Substitutions in a minibinder against an HTH MarR-type protein

The target is an HTH MarR-type domain-containing protein, with this sequence: MSDEESNLGAVPTHDQARRQIARYGLDADPQAVLVAVRLMAAGAQLDRASEVHFSRFGLSTGRYRLLTDLEDSDGEKAPSQLAKSLGVSRATITGLVNGLEREGLVARRASVEDGRGAVVVLTARGAQRLRDMAADHFARLQELVGGLAVDERGLFLDLLERITQRIGALTAE

The starting minibinder has this sequence: NEQARQQVSWFLDDIEDALEDNGFSDEEIKDYLKKAQEVVLKDGDLEEFLKIFEDIDNPELVEELKELFILFKEALEENQ

Computed backbone of the complex, before any changes:
Amino acid sequence: MSDEESNLGAVPTHDQARRQIARYGLDADPQAVLVAVRLMAAGAQLDRASEVHFSRFGLSTGRYRLLTDLEDSDGEKAPSQLAKSLGVSRATITGLVNGLEREGLVARRASVEDGRGAVVVLTARGAQRLRDMAADHFARLQELVGGLAVDERGLFLDLLERITQRIGALTAE
Amino acid sequence: NEQARQQVSWFLDDIEDALEDNGFSDEEIKDYLKKAQEVVLKDGDLEEFLKIFEDIDNPELVEELKELFILFKEALEENQ
Repeated sequence: MSDEESNLGAVPTHDQARRQIARYGLDADPQAVLVAVRLMAAGAQLDRASEVHFSRFGLSTGRYRLLTDLEDSDGEKAPSQLAKSLGVSRATITGLVNGLEREGLVARRASVEDGRGAVVVLTARGAQRLRDMAADHFARLQELVGGLAVDERGLFLDLLERITQRIGALTAE
Repeated sequence: NEQARQQVSWFLDDIEDALEDNGFSDEEIKDYLKKAQEVVLKDGDLEEFLKIFEDIDNPELVEELKELFILFKEALEENQ
């Protein structure tokens, strides 16, 4: 990692957080603030990197997530269930399905179980796309976290969960 | 044609789901869907479509409904 990347100013330092807290006469914990802001910065970096990553397989992050959710659901799922599983709007699902259908990676089929609407079905071509990318995709994810020992990965997962369980601290009125 | 009928069907399903997710009653949803179908049948534009929902005080829902209409029109154009 070059010094230019670390010096871009996108990620605050402990001293910057401490000075800002002191400037306002506050008694906040600079390390707690720094953890939160660094996590936000890392999330933004990972979001951008994920788009580059999935584009090499002819996908986007959203399209990949939709295909794998279908695969995990025996190859088909109602659009409303996809929206809930992926945590996105129905409009987002419709846009993803339209794009994937255009490429032949999914199809729509009428549903008798629901009494209305369609189910989205993973096609053989969609399943093949997931198989073709799997080795490279997982190898890159392993490399991404390769600087962490196995026990550190377990602790990191726990810490991430504990932080995200408190996300209401930022969204609550 | 058949492909266009399917697109209209999927569009109305999308609207129904968005309204259900935002707590509208079955009677309210049927009323909105009837109006949406009327706009589609007369080849109405986005402004006419959005007028259906002018009484909704939920900007996120209205933006989603707008996105659904745009996606529907794009899908119709692709199927020629």

Nothing here has been tested in a laboratory; all structures and effects on binding are computed predictions.

Problem: The starting design is the reference, the best design so far, against which a candidate is judged. What does serine in place of Asp17, in the binder's first helix, do to binding?

Solution: Nothing notable; predicted binding holds steady. Asp17 lies against the target's Arg90 and forms salt bridges with Arg90 and Arg116. Serine still touches Arg90 but has no charge to pair with either arginine, which suggests that these salt bridges add little. The reference keeps Asp17.

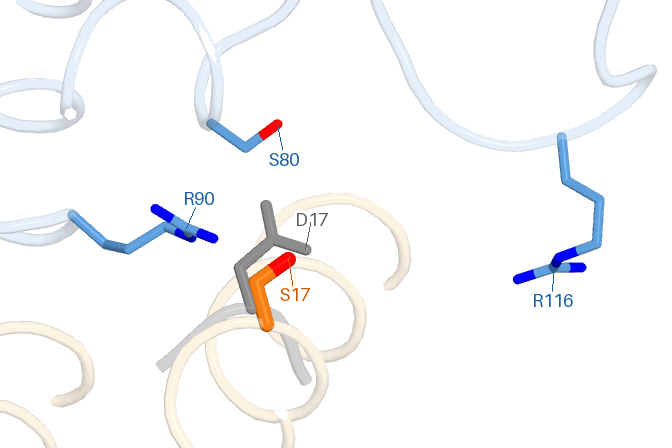
Serine in place of Asp17 near the target's Ser80, Arg90 and Arg116, with the old side chain gray, the new one orange and target residues blue. In every panel, a dashed line is a polar contact in that particular model; the description keeps to bonds found in a majority of the models.

Problem: Categorise threonine in place of Trp10, in the binder's first helix: affinity-enhancing, affinity-reducing or affinity-neutral?

Solution: Strongly affinity-reducing, by prediction. Trp10 rests on Arg108 and Ala118, in the target's strands, while the threonine candidate cannot be placed on the target with confidence. A small, branched side chain probably cannot cover the surface that the broad indole ring does. Trp10 stays.

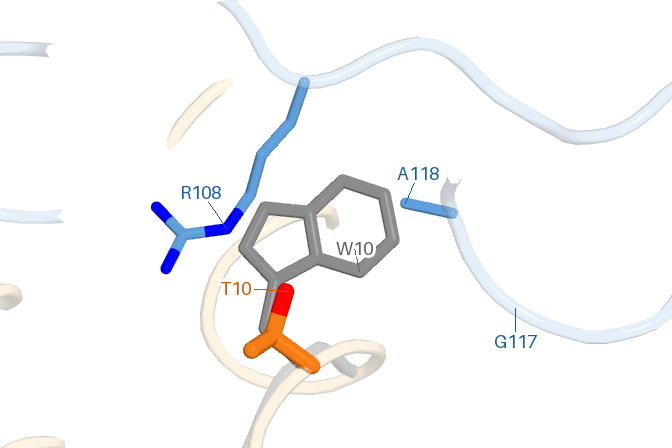
Threonine in place of Trp10, with the target's Arg108, Gly117 and Ala118.

Problem: If a candidate were made with asparagine in place of Glu78, in the binder's fourth helix, would it lose grip on the target?

Solution: No, its modelled grip stays about the same. Glu78 makes a salt bridge with the target's Arg102, which the shorter, neutral asparagine only grazes. The binder's Glu64 also slips off the target's Ser89. Neither contact appears essential, but nothing is gained, so the reference is unchanged.

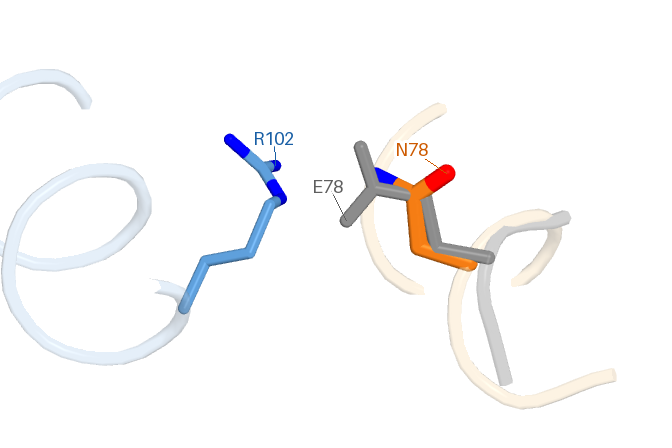
Asparagine in place of Glu78, with the target's Arg102.

Problem: If proline in place of Leu71, in the binder's fourth helix, were the only difference from the reference, would binding remain the same?

Solution: No, it is predicted to fall sharply. Leu71 sits on Ala91, Thr94 and Gly95, whose small size leaves room for a hydrophobic side chain against the target's helix. With proline, no reliable binding arrangement emerges. Proline lacks leucine's reach and cannot donate the backbone hydrogen bond a helix needs, so it may spoil both the contact and the helix presenting it. Leucine is retained.

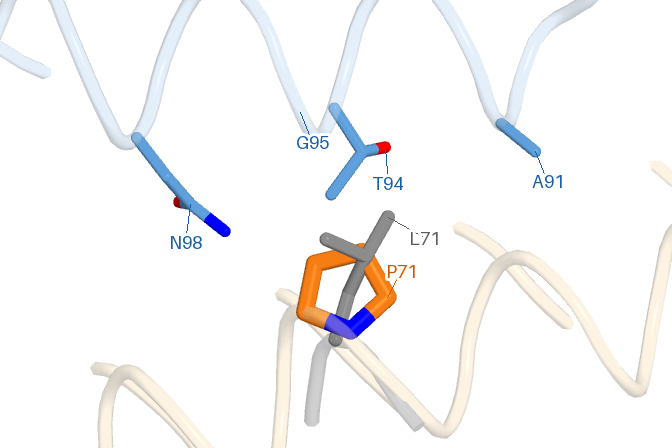
Proline in place of Leu71, with the target's Ala91, Thr94, Gly95 and Asn98.

Problem: Does tyrosine in place of Leu68, in the binder's fourth helix, weaken or strengthen binding?

Solution: It weakens predicted binding. Leu68 touches the target's Ala91, and tyrosine extends that contact to Arg90 and Thr94. One helical turn away, however, the binder's Glu64 loses its contact with Ser89 and its hydrogen bonds to the backbone of Arg90 and Ala91. The bulky ring may gain surface at the cost of a close fit nearby. The candidate is set aside.

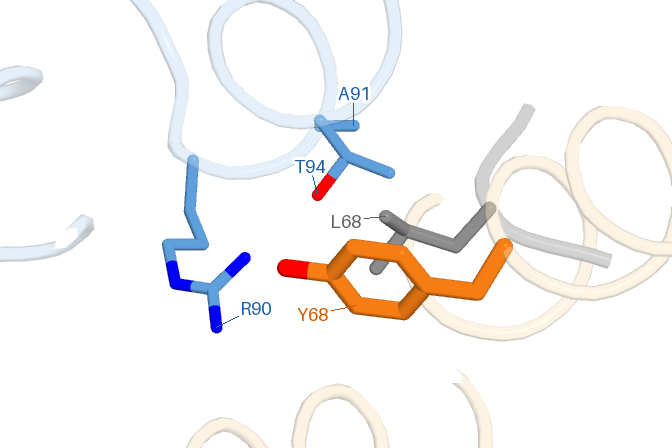
Tyrosine in place of Leu68, with the target's Arg90, Ala91 and Thr94.

Problem: A short answer, please: what is the expected effect of asparagine in place of Asp14, in the binder's first helix?

Solution: It is expected to diminish binding greatly. Asp14 lies against the target's Arg90, forms a salt bridge with it and hydrogen-bonds to Thr94. Asparagine is nearly the same shape, yet this candidate has no dependable modelled position on the target. That points to the charged carboxylate as the feature that matters, and Asp14 remains.

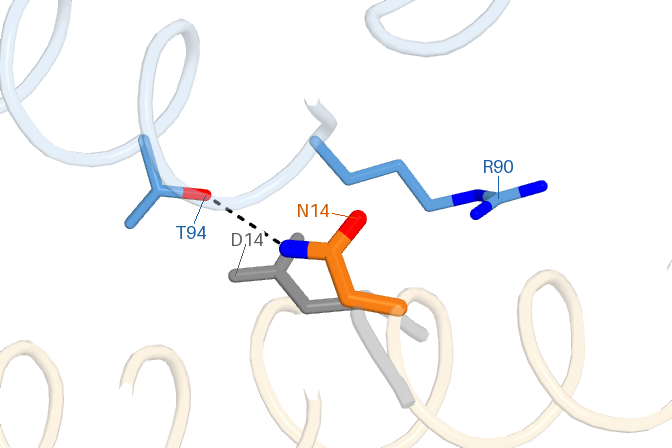
Asparagine in place of Asp14, with the target's Arg90 and Thr94.

Problem: What does methionine in place of the binder's Leu68 do to binding?

Solution: It weakens predicted binding considerably. Methionine keeps leucine's contact with the target's Ala91 and also reaches Arg90, so the contacts do not explain the drop. Since tyrosine also touches more and fares worse, compact leucine may simply fit this space better than longer side chains. The reference keeps it.

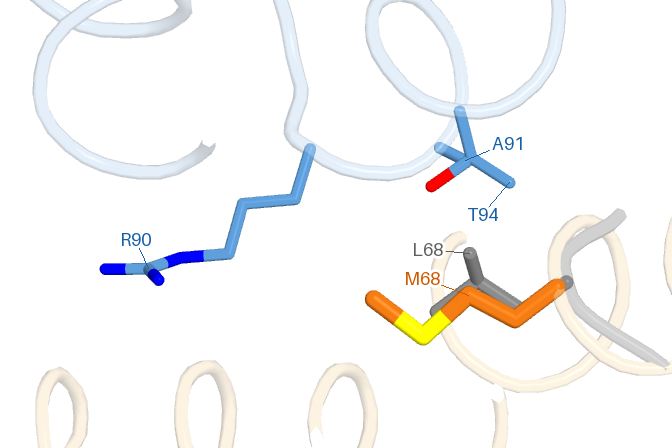
Methionine in place of Leu68, with the target's Arg90, Ala91 and Thr94.

Problem: Is tyrosine in place of Glu64, in the binder's fourth helix, best classed as affinity-enhancing, affinity-reducing or affinity-neutral?

Solution: Affinity-reducing in the prediction, and by a wide margin. Glu64 touches the target's loop residue Ser89 and hydrogen-bonds to the backbone of Arg90 and Ala91, where a helix begins. Exposed backbone NH groups at the start of a helix are natural partners for a carboxylate. Tyrosine presumably cannot cap the helix this way, and the candidate's placement becomes uncertain. Glu64 is kept.

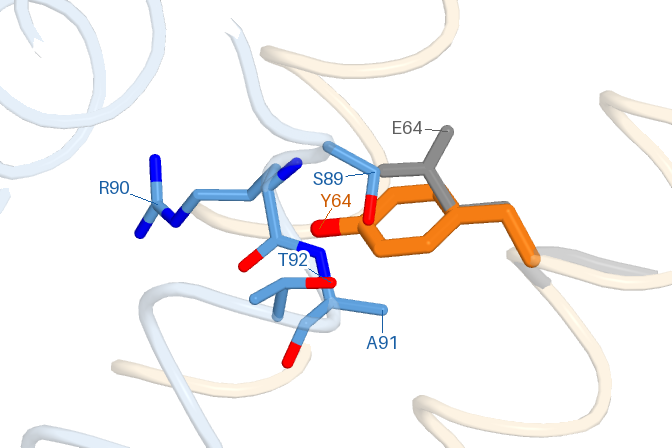
Tyrosine in place of Glu64, laid onto the reference's pose beside the target's Ser89, Arg90, Ala91 and Thr92.

Problem: Would a candidate with glutamate in place of the binder's Trp10 lose grip on the target?

Solution: Yes, its predicted grip loosens drastically. Glutamate could in principle pair with the target's Arg108, but no credible complex forms to replace the one in which tryptophan covers Arg108 and Ala118. As with threonine, the likely loss is the broad ring surface, and an opposite charge does not make up for it. The reference stands.

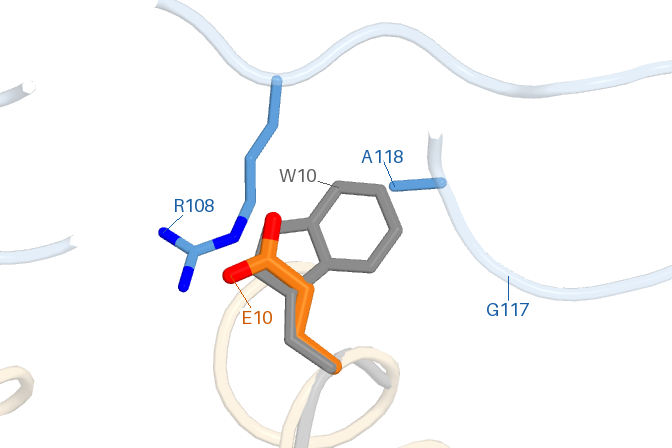
Glutamate in place of Trp10, laid onto the reference's pose beside the target's Arg108, Gly117 and Ala118.

Problem: With methionine in place of the binder's Leu71 as the only change, would binding remain the same?

Solution: No, computed binding decreases steeply. Methionine holds on to the target's Ala91 and Thr94 but loses leucine's contact with Gly95, and the binder's Glu64 comes away from Ser89. Hydrophobic character alone seems insufficient here; leucine's forked end probably matches the shallow surface better than a flexible, unbranched chain. Leu71 stays.

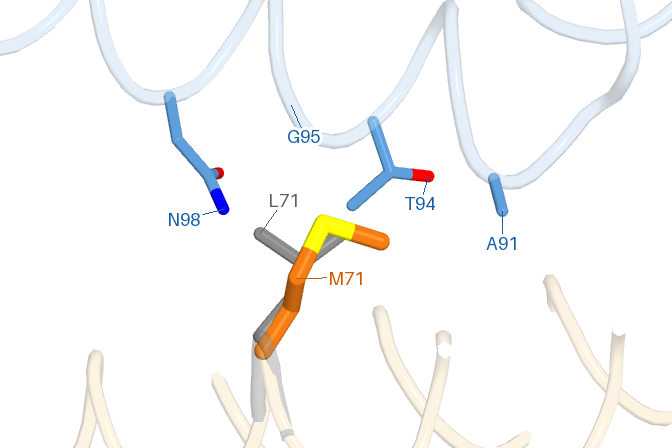
Methionine in place of Leu71, with the target's Ala91, Thr94, Gly95 and Asn98.

Problem: Does glutamate in place of the binder's Asp14 weaken or strengthen binding?

Solution: It weakens modelled binding severely. Glutamate still hydrogen-bonds to the target's Thr94 and now leans on it, but aspartate's packing and salt bridge with Arg90 are gone. The binder's Glu64 also loses its contact with Ser89 and its hydrogen bond to Ala91. Taken with the asparagine candidate, this suggests that the position needs both a negative charge and a short reach. Aspartate is retained.

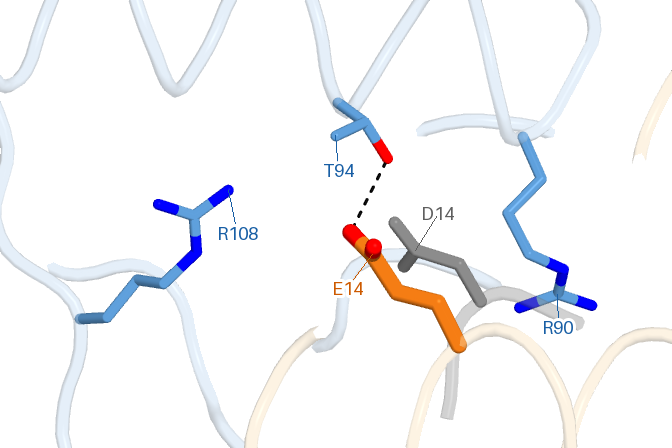
Glutamate in place of Asp14, with the target's Arg90, Thr94 and Arg108.

Problem: In brief, what effect should be expected from lysine in place of Ala75, in the binder's fourth helix?

Solution: It is expected to enhance binding. Ala75 has no lasting contact with the target, whereas lysine is long enough to form a salt bridge with Glu101. The binder's Trp10 also gains a contact with the target's Arg109. Lysine does come close to the like charge of Arg108, but the gains apparently outweigh that repulsion. This candidate becomes the reference, and Lys75 is carried forward.

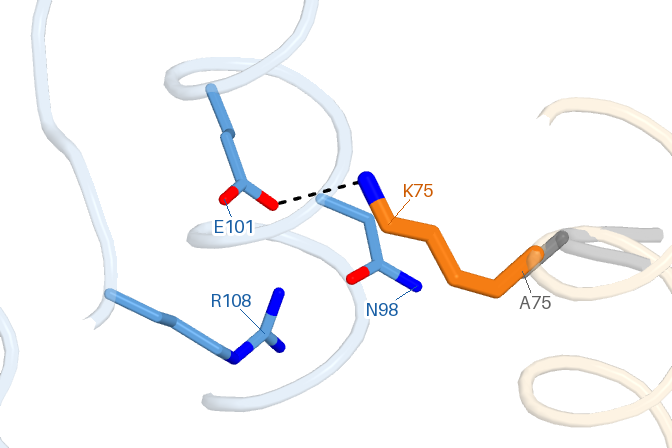
Lysine in place of Ala75, with the target's Asn98, Glu101 and Arg108.

Problem: What does glutamine in place of the binder's Trp10 do to binding?

Solution: It greatly weakens predicted binding. In the reference, Trp10 spreads over the target's Arg108, Arg109 and Ala118; with glutamine, there is no convincing placement on the target. Small, acidic and now longer neutral replacements all fare badly, which supports a need for a large aromatic face here. Trp10 remains.

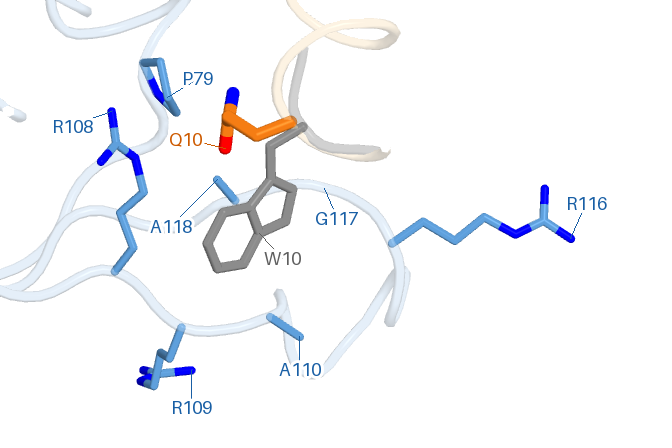
Glutamine in place of Trp10, laid onto the reference's pose among target residues including Pro79, Arg108, Arg109 and Ala118.

Problem: How should aspartate in place of the binder's Lys75 be categorised: affinity-enhancing, affinity-reducing or affinity-neutral?

Solution: It is predicted to be heavily affinity-reducing. Lysine's salt bridge with the target's Glu101 disappears, and aspartate merely brushes Asn98 and Arg102. The binder's Trp10 loses Arg109, although its Glu20 gains a salt bridge with Arg116. Removing the positive charge near Arg108 evidently does not compensate, probably because a short acid is a poor neighbour for Glu101. Lys75 is kept.

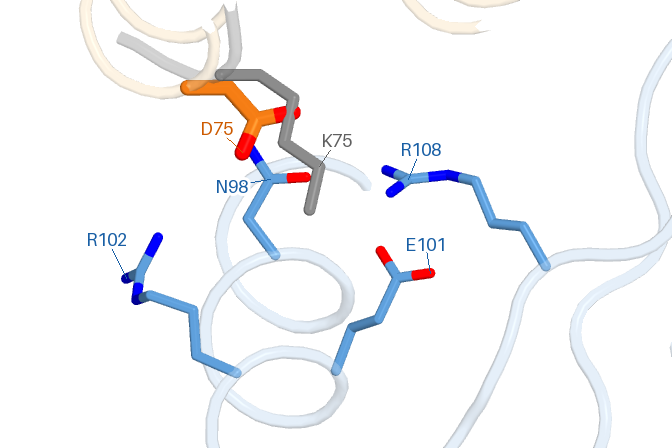
Aspartate in place of Lys75, with the target's Asn98, Glu101, Arg102 and Arg108.

Problem: If tyrosine were put in place of the binder's Leu71, would the candidate lose grip on the target?

Solution: Yes, its modelled grip loosens a great deal. Leucine fits against the target's Ala91, Thr94 and Gly95, while the tyrosine candidate settles into no trustworthy arrangement. The rigid ring may be too large for the gap between the helices. With proline and methionine also faring poorly, the site appears to select for leucine's shape, and the reference is unchanged.

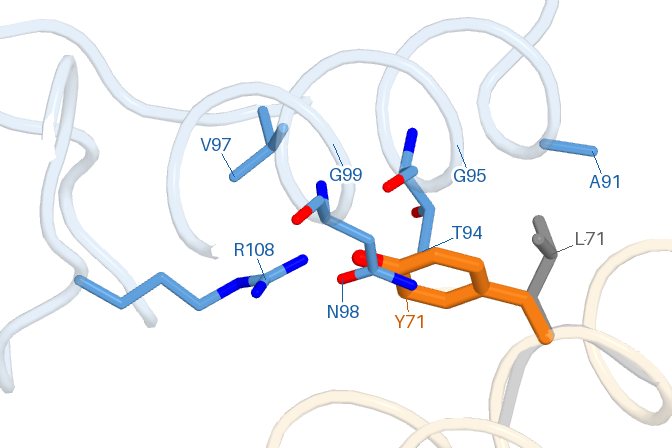
Tyrosine in place of Leu71, laid onto the reference's pose among target residues including Ala91, Thr94, Gly95 and Asn98.

Problem: If leucine in place of Asp21, in the binder's first helix, were the only difference from the reference, would binding remain the same?

Solution: No, it is predicted to decrease. Neither side chain makes a persistent contact with the target. Elsewhere, the binder's Asp13 gains a hydrogen bond to the backbone of Gly117, and its Trp10 loses Arg109. These shifts do not clearly account for the result, though removing an acid near the target's Lys84 and Arg90 might cost some longer-range attraction. Asp21 stays.

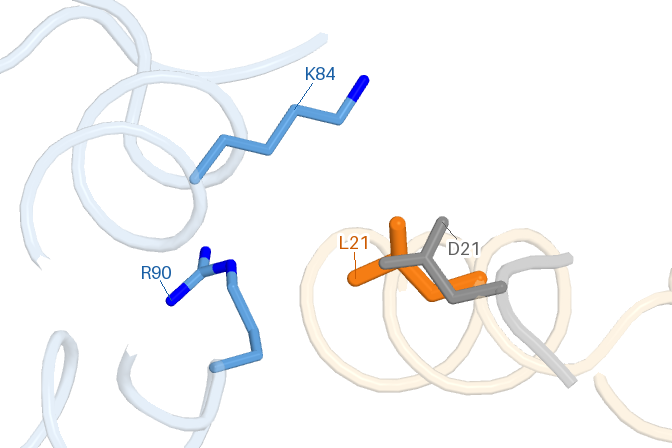
Leucine in place of Asp21, with the target's Lys84 and Arg90.

Problem: Does lysine in place of Glu63, in the binder's fourth helix, weaken or strengthen binding?

Solution: Neither; predicted binding is about steady. Both side chains stay clear of the target, which is probably why even a charge reversal is tolerated right next to the binder's sensitive Glu64. The reference keeps Glu63.

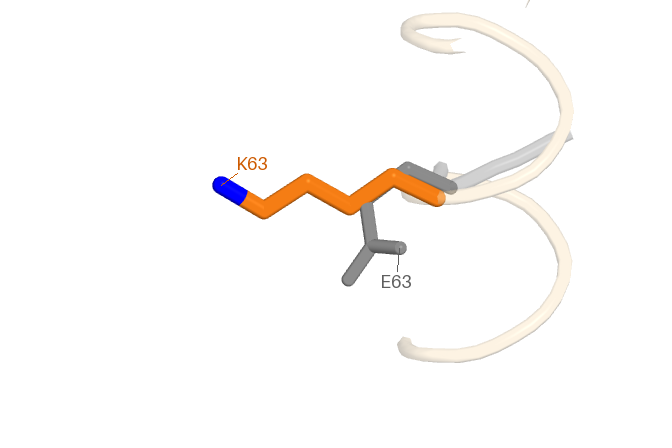
Lysine in place of Glu63, with no target residue close enough to be drawn.

Problem: Briefly, what is the expected effect of phenylalanine in place of Gln6, in the binder's first helix?

Solution: It is expected to enhance binding. Gln6 has no stable contact with the target, but phenylalanine lies across Arg108, Ala110 and Ala118 in the strands. One turn along, the binder's Trp10 gives up Arg109, gains contacts with Pro79 and Val97, and hydrogen-bonds to Thr94. The new ring probably helps both by covering nonpolar surface and by seating the tryptophan more snugly. This candidate becomes the reference.

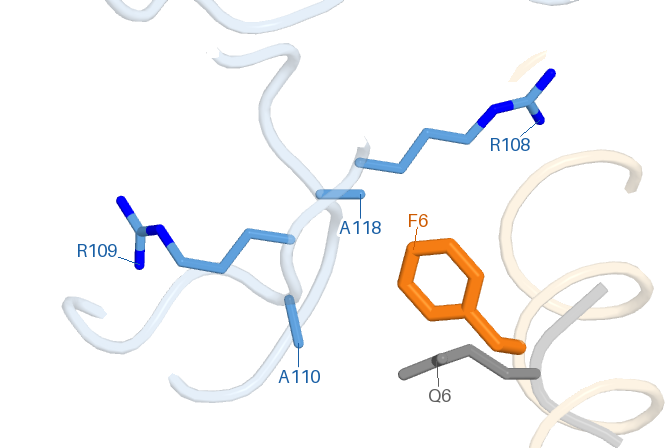
Phenylalanine in place of Gln6, with the target's Arg108, Arg109, Ala110 and Ala118.

The best design overall carries phenylalanine in place of Gln6 and lysine in place of Ala75. It is predicted to bind better than the starting design, and its interface is modelled with confidence. Its sequence is: NEQARFQVSWFLDDIEDALEDNGFSDEEIKDYLKKAQEVVLKDGDLEEFLKIFEDIDNPELVEELKELFILFKEKLEENQ

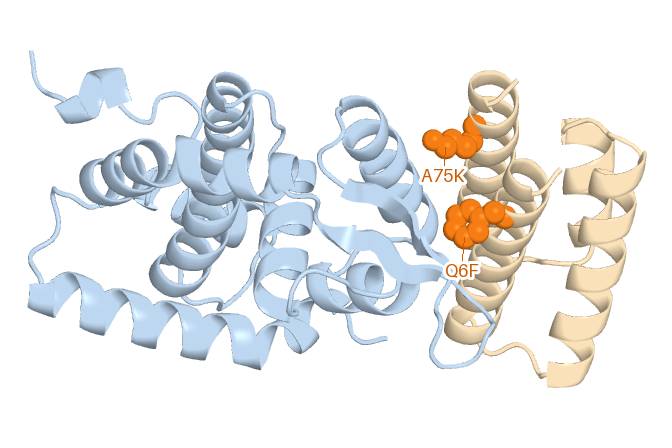
The whole final complex, with the target pale blue, the binder pale orange and the side chains that differ from the start as orange spheres.

For this target, the predictions favor a binder whose first helix presents aromatic rings to the strands: Phe6 over Arg108, Ala110 and Ala118, and Trp10 bridging that surface to Pro79, Thr94 and Val97. Along the target's helix, they favor a short acid at binder position 14 for Arg90 and Thr94, glutamate at 64 for the backbone of Arg90 and Ala91, leucines at 68 and 71 against the patch around Ala91, and a long, positive side chain at 75 for Glu101.

The binder's positions 17, 63 and 78 tolerate the substitutions tried. The predictions argue against smaller polar residues at 10, neutralising or lengthening Asp14, an aromatic ring at 64, methionine or tyrosine for either leucine, proline at 71, aspartate at 75 and leucine at 21. Both predicted gains come from giving a previously idle position a side chain that complements the nearby target surface, while leaving the closely fitted central residues as they are.